# Design review of a minibinder against ClpS

The target was the bacterial ATP-dependent Clp protease adapter protein ClpS, which delivers substrates to the ClpAP protease. The binding site was a largely helical surface, with charged and polar side chains surrounding a small nonpolar patch.

Target sequence: MAVQGELRENTKERIKEPKRFKVIMHNDDFTPMDFVVKVLKETFHKEEQEAVRLMYAVHQKGMAVVGVYSYDIASTKVKKVTAKARSLGYPFRLEIQE

The starting binder had 92 residues in three helices: MSEEEIKELYLDSKDAIREVKEVIKNIKEAIKKGKKFSKKAREVIKDYKELLKKLIKLVKKALKERDSKELLKIYKELLKAIKELKEEAKKN

Binder helix 1 initially lay against target His45, Tyr69, Ser70, Ile73 and Lys77, while helix 3 met target Asp72, Thr76 and Lys80. All structures and binding outcomes here were computed rather than measured. Each round applied its replacements to the incumbent, the best design up to that point.

1. Replacing binder leucine 9 with aspartate and leucine 11 with threonine gave, by the model's reckoning, a far weaker binder than the starting design. In helix 1, Leu9 had rested on target Ile73 and Leu11 on target His45. The variant could not be placed reliably, so its contacts were unknown. A carboxylate beside isoleucine could lose water without gaining a polar partner, and threonine offers less nonpolar surface than leucine, so either change may have hurt. The starting design stayed.

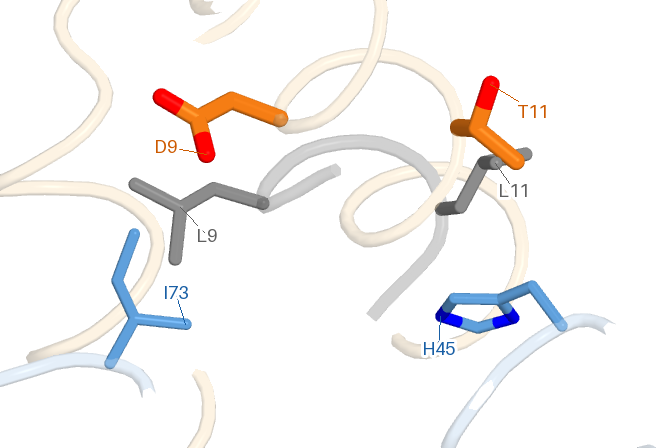
Leucine 9 to aspartate and leucine 11 to threonine near target His45 and Ile73, with old side chains gray, new ones orange and target residues blue. Dashes in these pictures mark polar contacts in a single prediction; a bond that most other predictions lack is treated as absent in the text.

2. Much weaker binding was computed for glutamate 4 to lysine, glutamate 5 to aspartate, leucine 9 to isoleucine and aspartate 12 to proline. Binder Glu4 had grazed target Arg20, Glu5 had hydrogen-bonded to target Ser70, and both Glu5 and Leu9 had touched target Ile73. Binder Asp12 had joined target His45 by a hydrogen bond and Lys77 by a salt bridge. No dependable complex emerged. Proline was a natural suspect, since it removes that carboxylate and disrupts helical hydrogen bonding, but its effect was not isolated. The set was discarded.

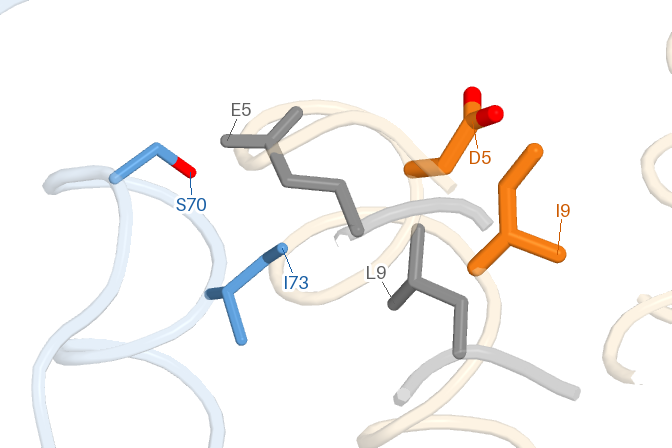
Glutamate 5 to aspartate and leucine 9 to isoleucine, with target Ser70 and Ile73.

3. The binder bearing glutamate 8 to asparagine and aspartate 12 to tryptophan was predicted to underperform the incumbent badly. Both helix 1 acids had formed salt bridges with target Lys77, and binder Glu8 had also lain against target Tyr69 and hydrogen-bonded to it. The variant's position was unresolved. Neither new side chain carries a negative charge, so Lys77 probably lost its partners, and the bulky indole may have crowded the area near target His45. Both acids were retained.

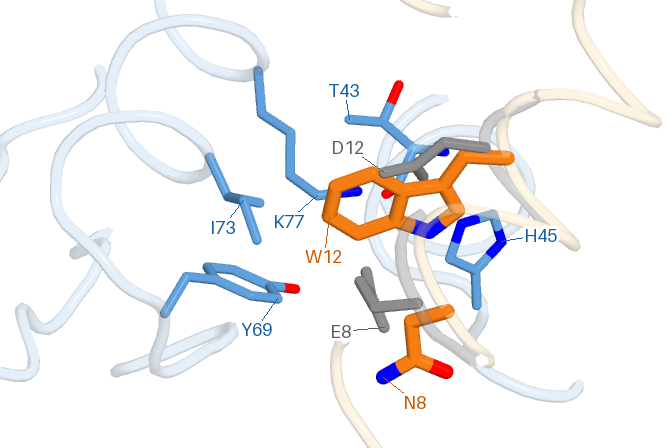
Glutamate 8 to asparagine and aspartate 12 to tryptophan among target His45, Tyr69 and Lys77.

4. With glutamate 5 to aspartate and lysine 83 to leucine in place, the binder was expected to bind better. Binder residue 5 stayed against target Ile73 but exchanged its hydrogen bond to target Ser70 for a salt bridge with Arg20, in a target loop. The shorter acid may have placed its charge more usefully. Binder residue 83, in helix 3, had no lasting target contact in either form, though an indirect contribution remained possible. This variant became the incumbent. Asp5 had also appeared in round 2, a reminder that a losing set need not rule out each member.

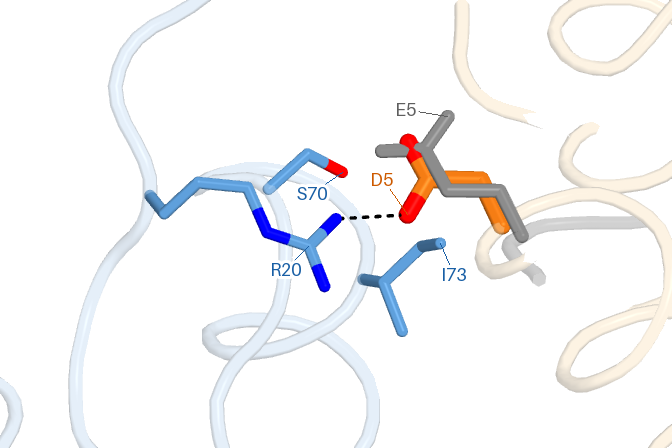
Glutamate 5 to aspartate beside target Arg20, Ser70 and Ile73.

5. The changes were aspartate 15 to arginine and leucine 79 to tyrosine, and the computed verdict was strongly destabilizing for binding. Binder Asp15 had hydrogen-bonded to target His45, while Leu79 in helix 3 had leaned on target Lys80. The model found no convincing arrangement for the variant. Both replacements added bulk, and arginine also reversed a charge near a lysine-rich surface, so crowding or repulsion was plausible. Neither was kept.

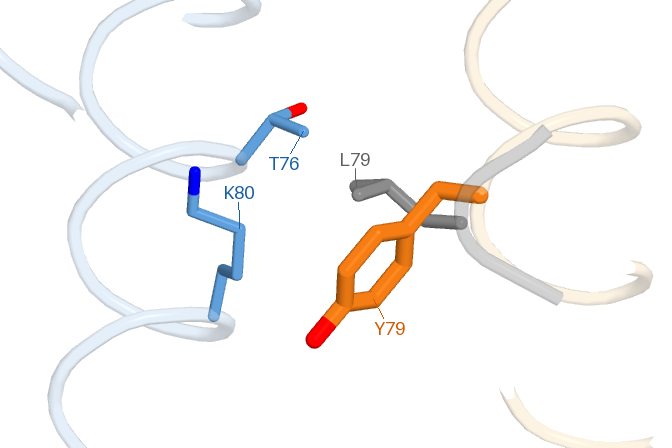
Leucine 79 to tyrosine, with target Thr76 and Lys80.

6. Serine 2 to tyrosine, aspartate 5 to tryptophan, aspartate 12 to threonine and lysine 76 to asparagine made a far weaker binder in the model's estimation. Binder Ser2 had only brushed target Arg20, and Lys76 in helix 3 had rested on target Thr76. Binder Asp5 and Asp12 had paired with target Arg20 and Lys77, respectively. Removing those acids seemed a likely cause, although no trustworthy structure was available to check this. The incumbent stood.

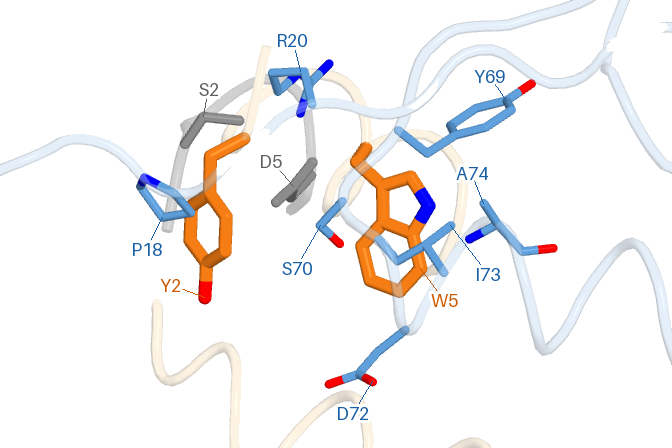
Aspartate 5 to tryptophan and serine 2 to tyrosine near target Arg20, Tyr69, Ser70 and Ile73.

7. For tyrosine 75 to arginine and leucine 79 to histidine, the calculation gave much weaker binding. In helix 3, Tyr75 had covered target Thr76 and hydrogen-bonded to target Lys80, which binder Leu79 also touched. The new contacts could not be assigned with confidence. Arginine may have been repelled by that lysine, and histidine is less suited than leucine to lying along its hydrocarbon stem. Both replacements were dropped.

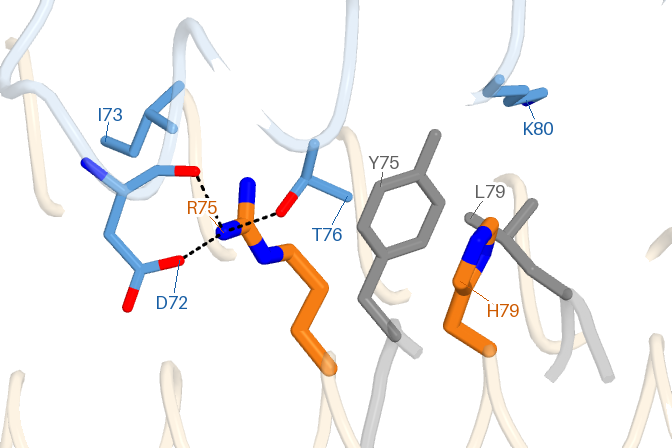
Tyrosine 75 to arginine and leucine 79 to histidine, with target Asp72, Ile73, Thr76 and Lys80.

8. The design carrying leucine 11 to histidine and leucine 72 to proline fell far below the incumbent in predicted binding. Binder His11 still met target His45, but Pro72 scarcely reached target Asp72, whereas leucine had contacted both that residue and target Thr76. Farther along helix 3, Tyr75 and Lys76 lost their packing against target Thr76, and Leu79 left target Lys80. A new salt bridge from binder Lys76 to target Asp72 evidently did not compensate. The pattern suggested that proline had unsettled helix 3, and the variant was set aside.

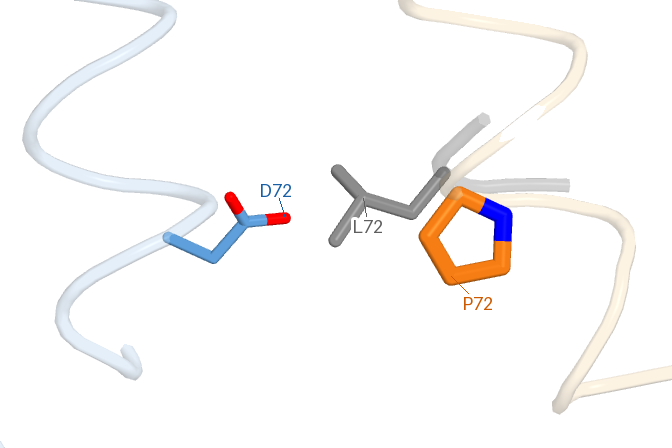
Leucine 72 to proline beside target Asp72.

9. With aspartate 5 to histidine and lysine 76 to glutamine, the binder was expected to bind far worse. Binder Asp5 had engaged target Arg20 and Ile73, and binder Lys76 had met target Thr76. The variant had no well-defined placement. A mostly neutral histidine would be a poor substitute in a salt bridge to arginine, consistent with round 6, though the glutamine may also have mattered. The incumbent was unchanged.

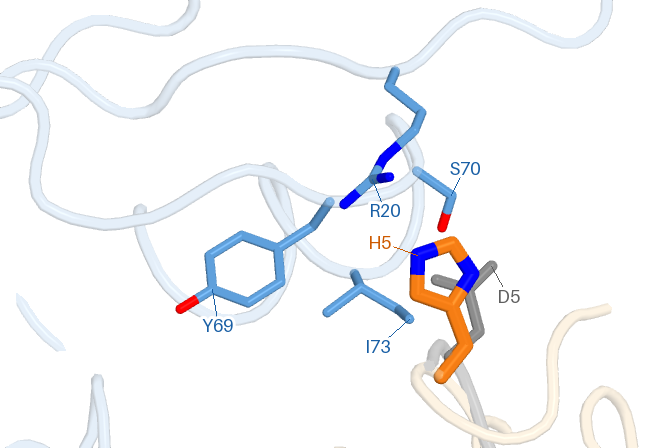
Aspartate 5 to histidine among target Arg20, Tyr69, Ser70 and Ile73.

10. Leucine 9 to phenylalanine with aspartate 15 to leucine was modelled as severely destabilizing for binding. The original helix 1 residues had contacted target Ile73 and His45, respectively, and the model could not settle on a new complex. Leucine cannot make the side-chain hydrogen bond that binder Asp15 had supplied, and phenylalanine, though nonpolar, may have fitted poorly against the isoleucine. Neither went forward.

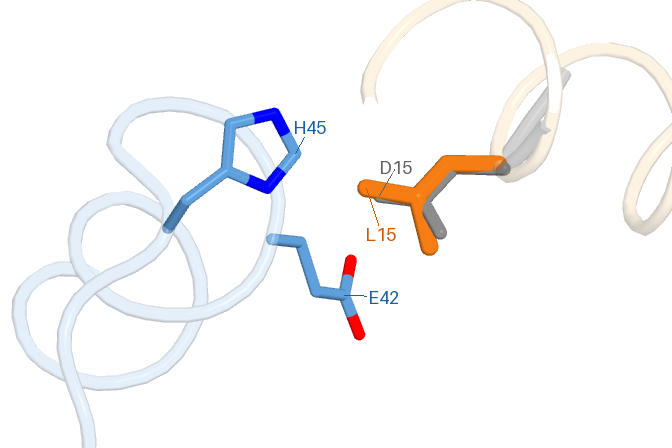
Aspartate 15 to leucine near target Glu42 and His45.

11. By the model's reckoning, aspartate 15 to serine with glutamate 65 to asparagine produced a stronger binder. Binder residue 15 switched its hydrogen bond from target His45 to the backbone of target Glu42. A small, neutral hydroxyl could plausibly approach that acidic residue more easily than a carboxylate could. Binder residue 65, in a loop, made no persistent target contact before or after, and its share was unknown. Although binder Leu72 lost its contact with target Thr76, both replacements entered the incumbent.

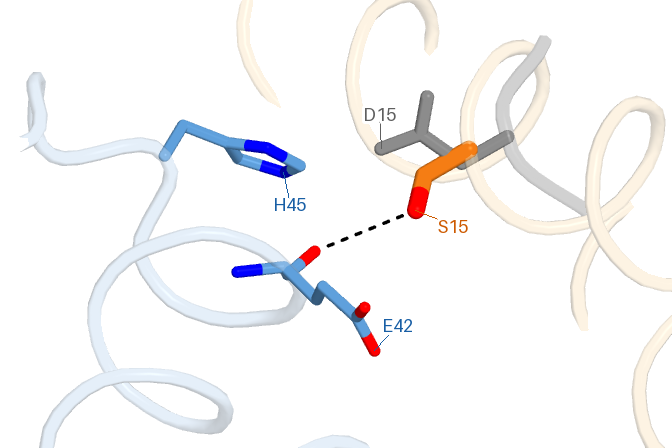
Aspartate 15 to serine near target Glu42 and His45.

12. Sharply weaker binding was computed for glutamate 4 to lysine, glutamate 8 to glutamine, serine 15 to methionine and tyrosine 75 to methionine. In the incumbent, Glu4 now formed a salt bridge with target Arg20, as Glu8 did with target Lys77. Binder Ser15 bonded to the target backbone, and Tyr75 sat on target Thr76. No credible pose was obtained. Reversing one charge, neutralizing another and removing the serine hydroxyl could each have weakened helix 1's attachment. The set was rejected.

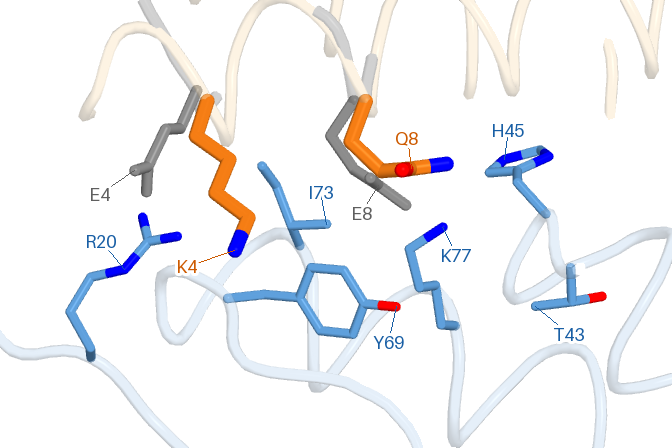
Glutamate 8 to glutamine and glutamate 4 to lysine, with target Arg20, Tyr69 and Lys77.

13. The binder bearing alanine 16 to phenylalanine, lysine 54 to isoleucine, serine 68 to isoleucine and isoleucine 82 to tyrosine outperformed the incumbent in predicted binding. None of these positions had been in steady contact with the target. Now Phe16 in helix 1 lay against target Lys80, and Ile54 in helix 2 against target Thr76 and Lys79, while binder Ile68 and Tyr82 remained unengaged. The binder also shifted: its Glu8, Asp12 and Glu19 gained packing against target Ile73, Lys77 and Lys80, respectively, while its Leu9, Leu72 and Tyr75 lost theirs against target Ile73, Asp72 and Thr76. The new nonpolar side chains probably suited the threonine methyl group and the lysine stems, but no single replacement could be credited. All four were carried forward.

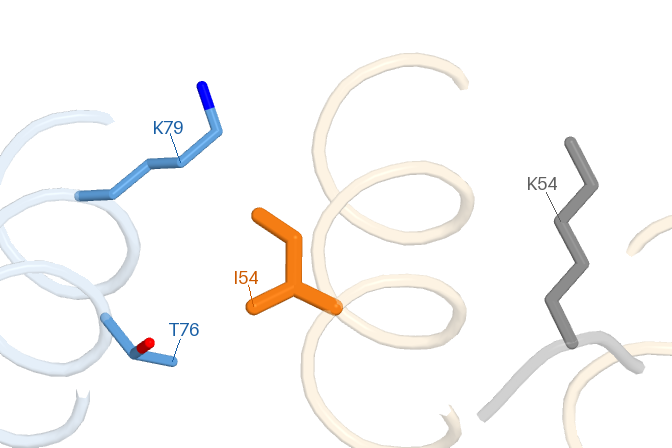
Lysine 54 to isoleucine, with target Thr76 and Lys79.

14. With lysine 49 to isoleucine and isoleucine 54 to asparagine in place, binding was expected to be far worse. Both lay in helix 2, where Lys49 had no regular target partner and Ile54 had covered target Thr76 and Lys79. The variant could not be positioned with any certainty. Asparagine is polar, like the earlier lysine at position 54, so the result supported a preference for nonpolar packing there, without excluding harm from Ile49. The incumbent remained.

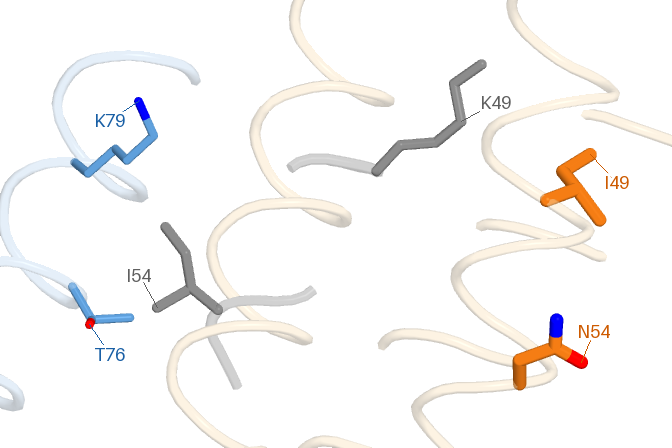
Isoleucine 54 to asparagine and lysine 49 to isoleucine, with target Thr76 and Lys79.

15. For glutamate 4 to aspartate and serine 15 to asparagine, the predicted verdict was a large destabilization of binding. Binder Asp4 lost the salt bridge to target Arg20, and Asn15 only skimmed target Glu42 and His45, without serine's backbone hydrogen bond. Elsewhere, binder Glu8 and Lys40 gained hydrogen bonds to target His45 and the Ser87 backbone, respectively, and binder Lys61 paired with target Asp72. However, packing was lost between binder Glu19 and target Lys80, and between binder Ile54 and target Thr76. Because charge and polarity were preserved, side-chain length appeared to matter at one or both edited positions. Neither replacement was adopted.

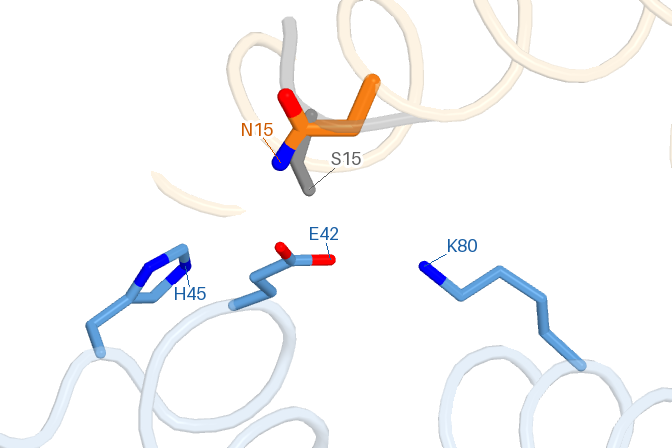
Serine 15 to asparagine, with target Glu42, His45 and Lys80.

16. Glutamate 4 to glutamine, aspartate 12 to asparagine, aspartate 47 to glutamine and leucine 58 to histidine yielded a far weaker binder according to the model. Binder Glu4 had paired with target Arg20, and Asp12 with target His45 and Lys77. In helix 2, Asp47 had touched target Ala83 and Leu58 target Asp72. No reliable complex was found. Amides can hydrogen-bond but cannot form salt bridges, so lost charge was a reasonable explanation, alongside altered helix 2 packing. The incumbent was kept.

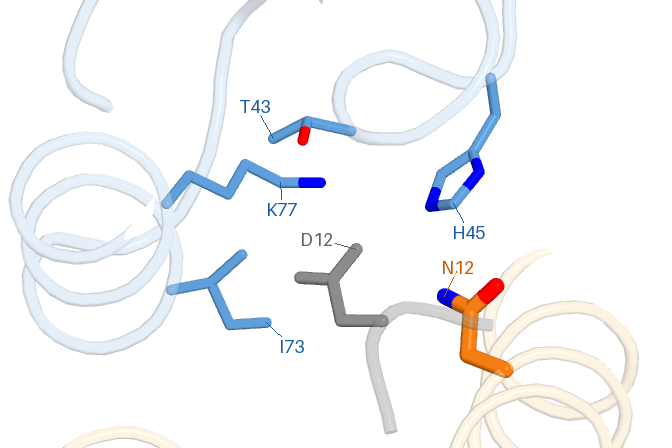
Aspartate 12 to asparagine among target Thr43, His45, Ile73 and Lys77.

The best design overall came from round 13: MSEEDIKELYLDSKSFIREVKEVIKNIKEAIKKGKKFSKKAREVIKDYKELLKILIKLVKKALKNRDIKELLKIYKELLKAYLELKEEAKKN

It combined Asp5, Ser15, Phe16, Ile54, Asn65, Ile68, Tyr82 and Leu83, and was predicted to bind far better than the start. Its confidently modelled interface used helices 1 and 2, where the starting design had used helices 1 and 3.

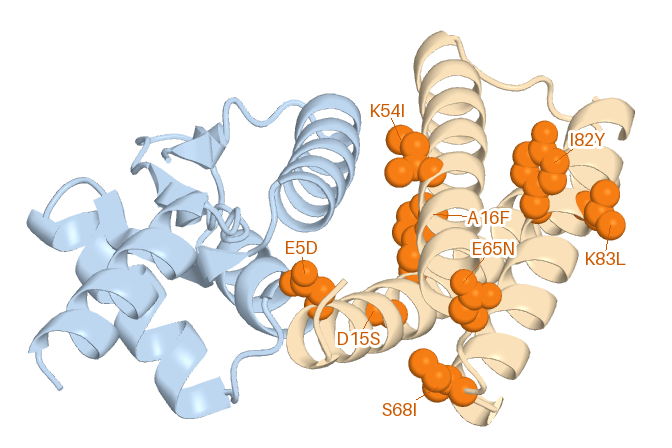
The final complex, with the target pale blue, the binder pale orange and side chains that differ from the start as orange spheres.

The predictions favored an acidic face on binder helix 1: Glu4 and Asp5 for target Arg20, Glu8 and Asp12 for target Lys77, and a small hydrogen-bonding serine at position 15 for the target Glu42 backbone. Binder Leu11 and Asp12 also engaged target His45. Alongside these, they favored nonpolar cover, with binder Phe16, Leu51, Ile54, Leu55 and Leu58 spread over target Asp72, Thr76, Lys79 and Lys80. Binder Glu19 and Glu50 supplied charge partners for target Lys80 and Lys79, although neither was varied.

The predictions disfavored designs that neutralized or reversed the acids at binder positions 4, 5, 8 and 12, shortened Glu4, enlarged residue 15, made residue 54 polar or put proline into a contacting helix. Every round combined replacements, so these preferences were inferred, with the most repeated support for keeping Asp12 and a small polar residue at position 15.